# A minibinder against an SMI1/KNR4 family protein

The starting design is a 71-residue minibinder that lays two helices and an N-terminal loop against an SMI1/KNR4 family protein from Micromonospora. Every structure and outcome here comes from calculation, and none from experiment.

Target: MNPAGWRQVLLSDDAYALRPPSSVAAVAQVESLLGVGLPADLRALYLATDGVFDKTGQWFVCWPLDEVIKRNQEAWAQEAEGRRQLLGFGDDGTGSPFCVSTSASGHVFIWDPIDAVAYPLATNLADFWRGWHAGTLKT

Starting design: MKRSDNAMSDAEFLEFYREQSKQIYKRLDFQVRNAGDDPDDIRQIERLLEMLEDFEEKFERKMERRKAERQ

In silico complex, binder last:
């Protein structure tokens, strides 16, 4: 999904507040600092907005890029085995991060920090967003 | 069920639960203090209550599983 498509989907109702778009340079800096490539859909999301705030639940369901850097550096420093292969980009409002694989595939997972394990949520970011918004994802 | 070697201890898990619950309660307190008669304000409160209930249920399930693993 391109950035304009993301904006249409995220603004289709009044549930979310979007931060201003990230620049191409800001996205490239995140990739350089973390040593990973963002999957194409996630890169497009950040070119549409630097974070998606859930106005109903009052948290960033998708984190601003500065939080993406900070939270993944902190999580990877803990050296939990499966976590290094995941890039967190948001959370469920209760401390469980939504993640993509660092292999730049489009698959979306939720990381359970309590048991230190990942669960698959969707095969791509667009399907993740639809399921999350509709309340149909199993978390 | 087998947990990862990096799973939280029971003490770490309790503290994680308490901290995340505290954050949800702070959001709830803010919404209650600022709520008007607008249905949107009420939905925000209901969403936060639902998040807290779901989180409490997850906590209880994980504690039950941990107790079973010790037997």

The binder's loop runs past target A80, E81 and P113 to A116. Its helices cross target K55 to W59 and G93 to S96, and the end of helix 2 meets target D112 and D115. Each step mutates the best design so far and is compared with it. Mutations always refer to the binder.

## The helical face and the loop around target I114

Step 1. F13 and F16 rest on target I114, with F16 also on G95 and P113. R47 touches target T56, and M51 covers target W59 and G93. What do F13Y, F16G, R47H and M51Q do together?

Result: The variant is predicted to bind far worse, and no reliable pose emerges. Glycine removes a large nonpolar surface and tends to destabilize helices, but any of these mutations could contribute.

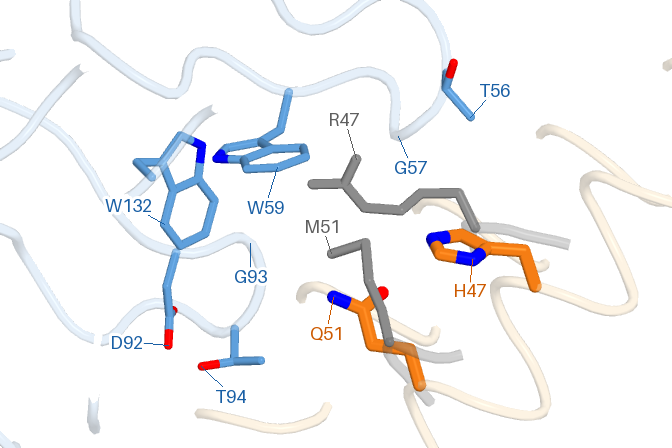
M51Q and R47H near target T56, W59 and G93, with old side chains gray, new ones orange and target residues blue. In every panel, a dashed line is a polar contact in that particular model; the text goes by what most predictions agree on, which may be fewer bonds.

Step 2. S4 lies against target A116, while K62 forms salt bridges with target D112 and D115 and touches I114. How does S4P with K62H fare?

Result: The predicted effect is negative. P4 lies on target D115, H62 replaces the salt bridges with hydrogen bonds, and R66 loses its bridge to target D115. Weaker charge pairing may contribute, as may proline's constraint on the loop.

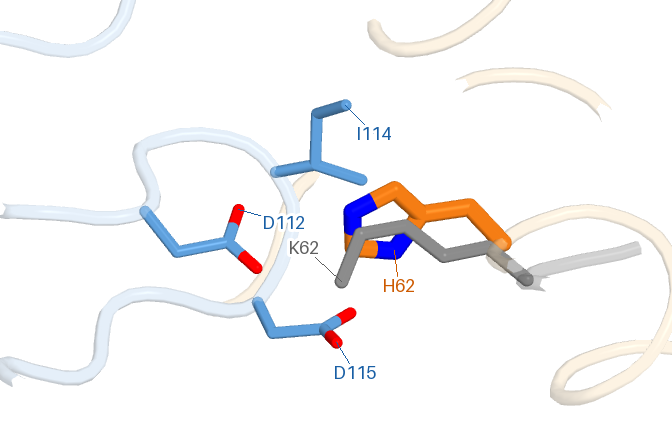
K62H beside target D112, I114 and D115.

Step 3. F16 covers target G95, P113 and I114, next to the acidic pair held by K62. What follows from F16W with K62H?

Result: The calculation disfavors the pair. W16 keeps the same partners, H62 hydrogen-bonds to target D112, and Q20 leaves target T94. The larger ring may not make up for the lost salt bridges here.

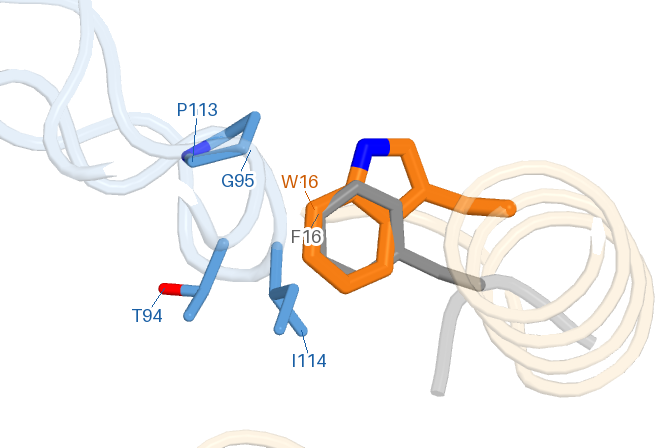
F16W beside target G95, P113 and I114.

Step 4. M8 nestles against target P113 and I114 and shares a backbone hydrogen bond with I114. F55 rests on target T94. How do M8K and F55L compare?

Result: This variant is predicted to bind worse. K8 keeps the backbone bond but loses target P113, while L55 still reaches target T94. A charged side chain may suit the nonpolar patch less well, though the two effects cannot be separated.

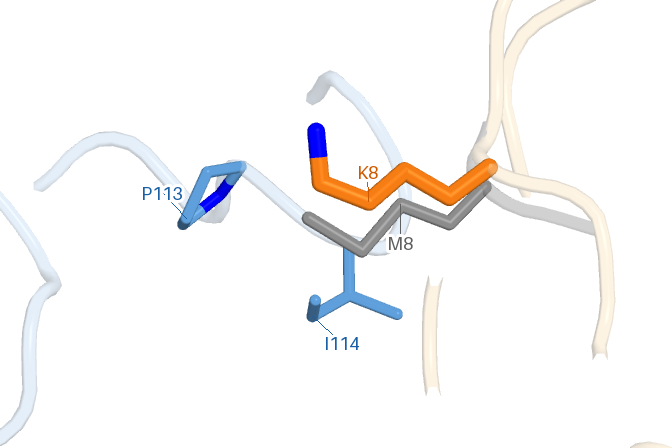
M8K beside target P113 and I114.

Step 5. M51 sits on target W59 and G93, one helical turn from F55 on target T94. What happens with M51R and F55S?

Result: The predicted effect is strongly negative, even though R51 hydrogen-bonds to the backbone of target G57 and G93, and S55 still touches target T94. The new bonds probably cannot repay the cost of burying a charge and removing nonpolar surface.

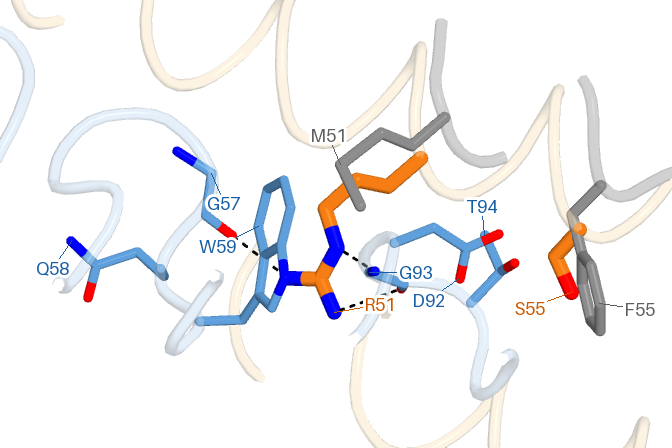
M51R and F55S near target G57, W59, G93 and T94.

Step 6. Q31 touches target Q58, R43 grazes target T56, R47 rests on it, and K62 pairs with target D112 and D115. What is expected of Q31M, R43N, R47H and K62L?

Result: The set is heavily disfavored by the calculation. M31 and H47 keep their partners, N43 has no lasting contact, and L62 retains only target I114. Stripping positive charge from a binder that faces several aspartates is a plausible cause.

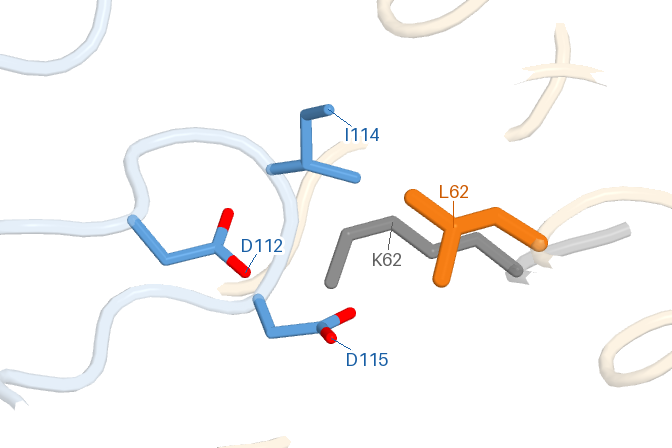
K62L beside target D112, I114 and D115.

Step 7. Binder V32 and D54 make no lasting target contact, F55 lies on target T94, and K62 bridges target D112 and D115. How do V32I, D54K, F55L and K62H fare?

Result: The variant is predicted to bind better and becomes the best design so far. I32 stays off the target, K54 brushes target T94, L55 rests on it, and H62 hydrogen-bonds to target D112. R47 gains target W59, and K58 forms a salt bridge with target D92.

Swapping an acid for a base at binder position 54 may suit this acidic surface. No mutation is isolated, however, and F55L and K62H both appeared in disfavored variants earlier.

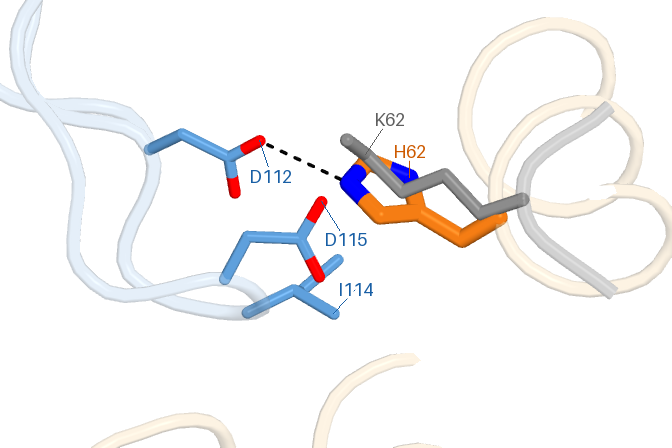
K62H near target D112, I114 and D115.

Step 8. F16 still covers target G95, P113 and I114, while R27 now hydrogen-bonds to the backbone of target G57 and Q58. What do F16W and R27K do?

Result: The predicted effect is positive, and both mutations are carried forward alongside those of step 7. W16 covers the same patch, K27 lies against target Q58 and bonds to its backbone, and K58 gains a bond to the backbone of target T94. Since F16W was part of a disfavored pair in step 3, either its value depends on context or R27K supplies the gain.

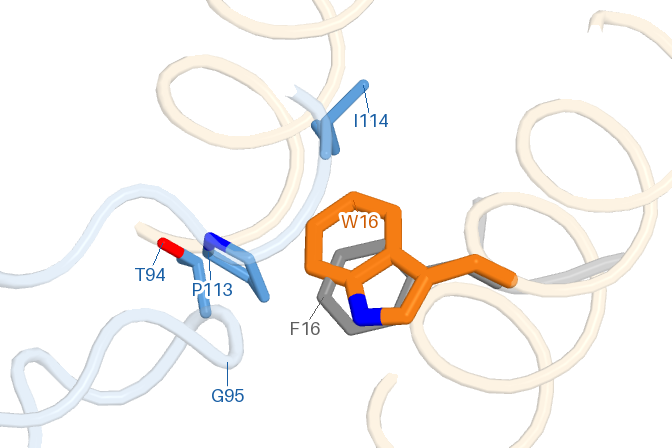
F16W near target T94, G95, P113 and I114.

## The edges of the site and the target D54 to W59 stretch

Step 9. D29 has no lasting target contact, and Q31 only skims target Q58. What comes of D29R and Q31S?

Result: The calculation disfavors them. S31 hydrogen-bonds to target Q58 and R29 stays off the target, while distant H62, R65 and R66 lose polar contacts with target D112 or D115. The local contacts do not explain this, but adding positive charge is evidently no guarantee of improvement.

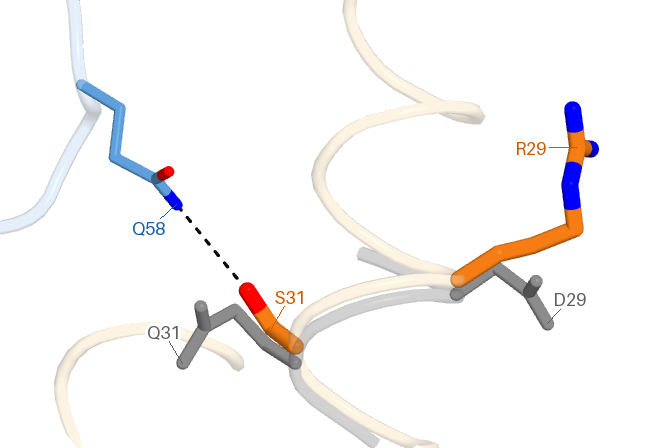
Q31S and D29R, shown with target Q58.

Step 10. S4 touches target A116 and bonds backbone to backbone with D115, and F13 rests on target I114. R47 forms a salt bridge with target D54 and lies across T56, G57 and W59, while K54 grazes target D92, T94, W132 and T139. How do S4R, F13W, R47H and K54L fare?

Result: Predicted binding is far worse. R4 comes away from the target, and H47 loses target D54 and W59, although W13 and L54 touch target I114 and T94 respectively. Loosening the loop and helix 2 together may account for the drop.

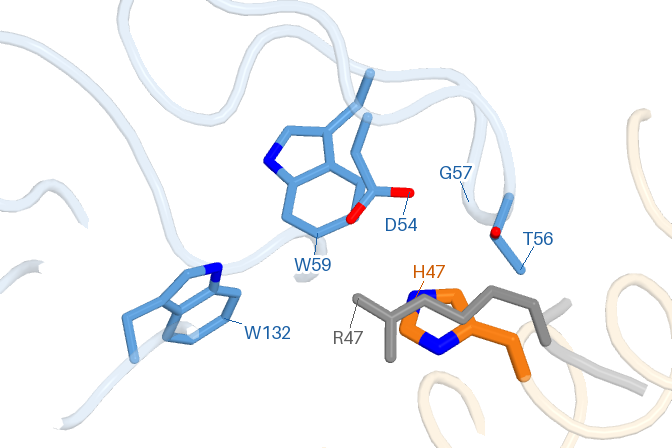
R47H beside target D54, T56, G57 and W59.

Step 11. N6 touches target A80 and hydrogen-bonds to the backbone of E81. R43 and Q44 lie on target T56, and H62 bonds to target D112. What is the effect of N6L, R43N, Q44H and H62N?

Result: The calculation strongly disfavors this set. L6 only brushes target A116, and R3 and S4 lose their contacts. N43 scarcely reaches target T56, H44 stays on it, and N62 keeps only target I114. Leucine's side chain cannot hydrogen-bond, which may help release the loop.

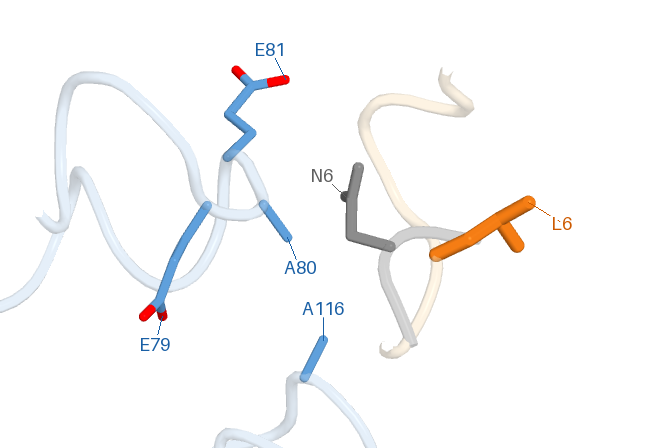
N6L near target A80, E81 and A116.

Step 12. M8 holds target P113 and I114, R47 pairs with target D54, H62 bonds to target D112, and R66 pairs with target D115. What follows from M8R, R47Y, H62F and R66V?

Result: The predicted effect is sharply negative, and the binder shifts position. R8 leaves its patch, F62 hardly touches target I114, and V66 has no lasting contact. Y47 covers target T56, G57 and W59 without the salt bridge. Several anchors are probably lost at once.

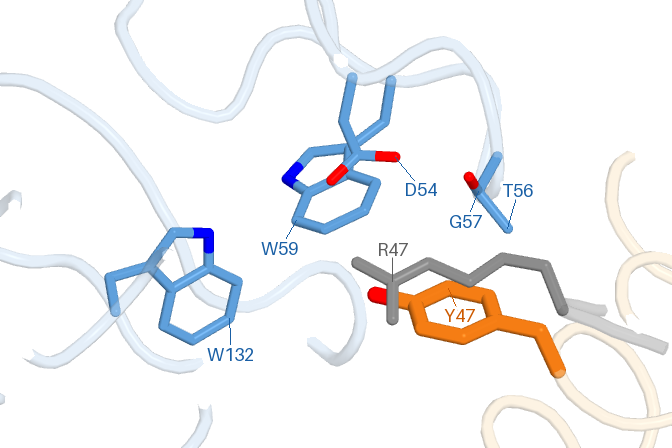
R47Y beside target D54, T56, G57 and W59.

Step 13. K27 bonds to the backbone of target Q58, R43 touches target T56, R47 pairs with target D54, and M51 covers target G57, W59 and G93. How do K27Y, R43Q, R47E and M51S compare?

Result: The variant is predicted to bind much worse and has no dependable pose. Glutamate would likely repel target D54, and serine would leave W59 less covered, though neither is tested alone.

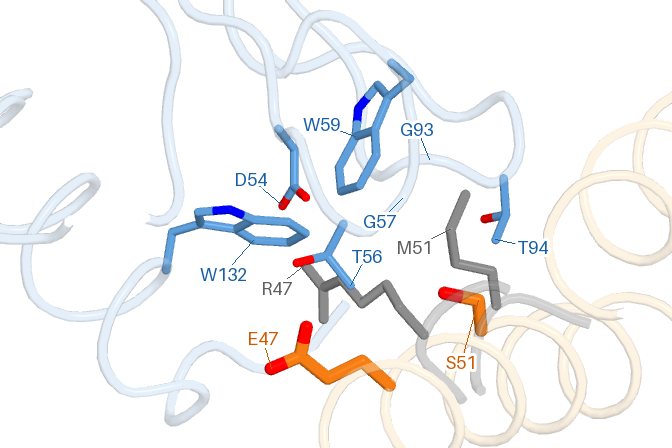
R47E and M51S near target D54, W59 and G93.

Step 14. A35 has no lasting target contact, and R47 spans target D54, T56, G57 and W59. What do A35S and R47I do?

Result: The predicted effect is negative. S35 remains off the target, and I47 touches only target T56. Isoleucine's short reach and lack of charge are the likelier cause, though an effect of S35 on the fold is possible.

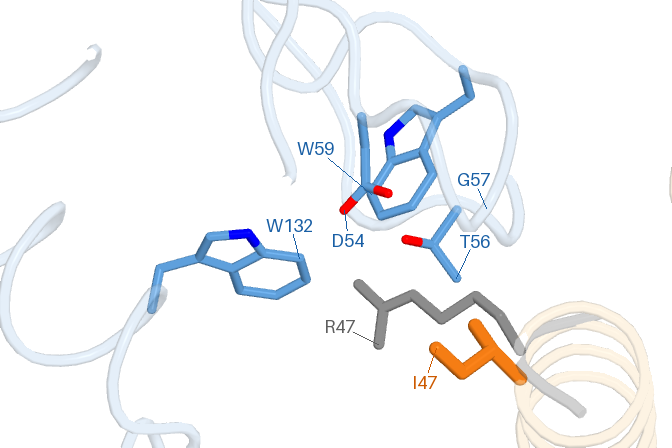
R47I beside target D54, T56, G57 and W59.

Step 15. Next to R47 and its salt bridge with target D54, L48 rests on target G57. What happens with R47I and L48I?

Result: This pair is predicted to bind far worse. I47 again touches only target T56, I48 leaves target G57, and M51 loses target W59. The drop exceeds that of step 14, suggesting that isoleucine's branch near the backbone fits poorly at position 48.

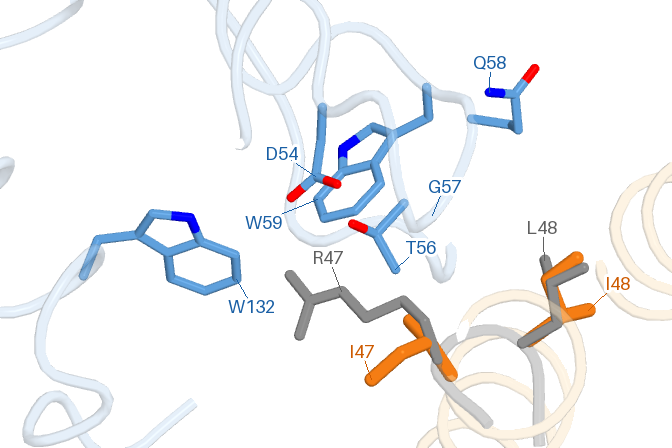
R47I and L48I near target D54, T56, G57 and W59.

## The target D92 to S96 loop and its flanks

Step 16. F13 touches target I114, Q44 touches target T56, and R47 pairs with target D54. K58 forms a salt bridge with target D92 and hydrogen-bonds to T94 and S96. How do F13L, Q44E, R47W and K58H fare?

Result: They are strongly disfavored by the calculation. L13 and E44 keep their partners, but W47 has no salt bridge and H58 touches only target I114. L48 and M51 also lose contacts. Removing basic side chains while adding an acid probably weakens the attraction to the target.

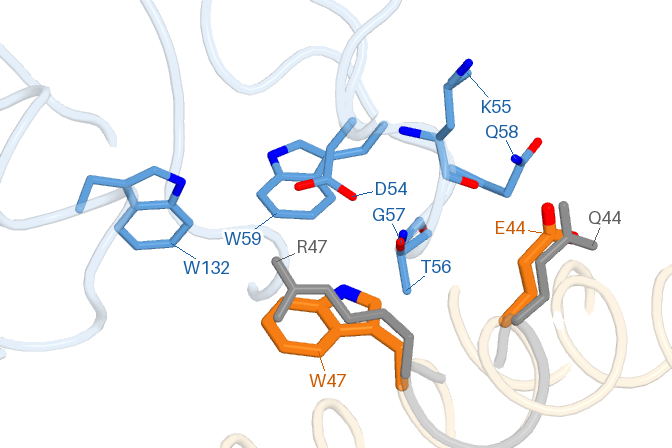
R47W and Q44E near target D54, K55, T56 and W59.

Step 17. R3 lies against target D115, and K58 engages target D92, T94 and S96. What is expected of R3L with K58E?

Result: Predicted binding falls steeply, with no trustworthy pose. Glutamate would put a negative charge beside target D92, which is the likelier cause, although R3L may contribute.

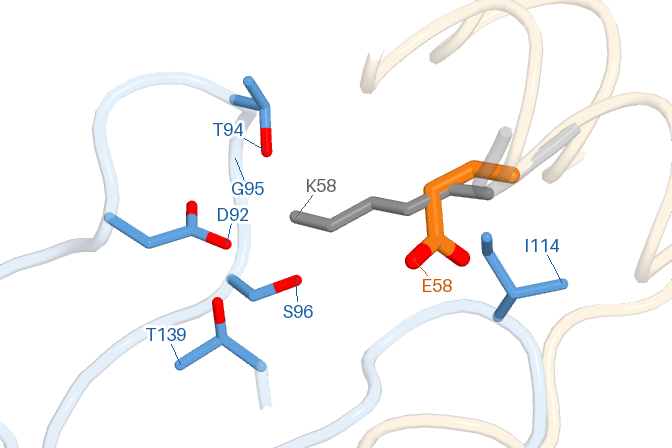
K58E near target D92, T94 and S96, with the variant laid onto the earlier design's pose.

Step 18. R3 touches target D115, F13 touches target I114, I24 skims target G93 and T94, and R47 pairs with target D54. What comes of R3M, F13M, I24L and R47K?

Result: Predicted binding is essentially unchanged, and the mutations are not kept. M3 and M13 retain their partners, L24 grazes target G93, and K47 touches only target T56. The salt bridge is therefore dispensable in this combination, perhaps because lysine preserves the charge or other contacts compensate.

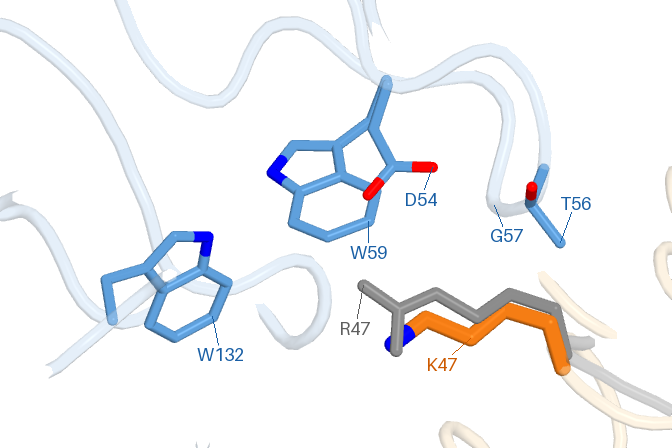
R47K beside target D54, T56, G57 and W59.

## What this target wants from a binder

The best design overall comes from step 8 and carries F16W, R27K, V32I, D54K, F55L and K62H. It is predicted to bind better than the starting design, with a confidently modelled interface.

Final design: MKRSDNAMSDAEFLEWYREQSKQIYKKLDFQIRNAGDDPDDIRQIERLLEMLEKLEEKFERHMERRKAERQ

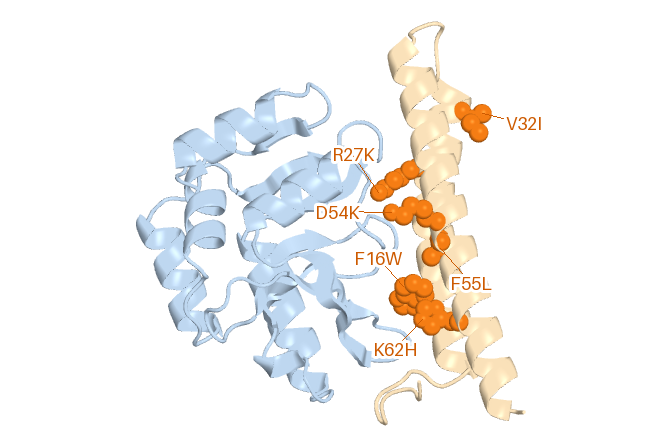
The final complex, with the target pale blue, the binder pale orange and side chains that differ from the start as orange spheres.

The predictions favor positive charge placed against the target's aspartates: binder K58 at D92, R47 at D54, and R65 and R66 at the D112 and D115 pair. Lysine appears tolerable at position 47, but every variant with an uncharged or acidic residue there is disfavored. Position 62 can be histidine or lysine, each offering a polar contact to target D112.

They also favor nonpolar packing between these charges. Binder M8, F13 and W16 gather around target P113 and I114, with methionine apparently acceptable at position 13. L48 and M51 cover target G57, W59 and G93, and L55 rests on target T94. At the edges, K27 bonds to the backbone of target Q58, while S4 and N6 help hold the binder's loop through hydrogen bonds.

The calculations argue against acids at binder positions 47 and 58, polar or charged replacements for M8 and M51, glycine at 16, isoleucine at 48, and mutations that pull the N-terminal loop away. Because every step combines mutations, these preferences for individual positions remain inferences.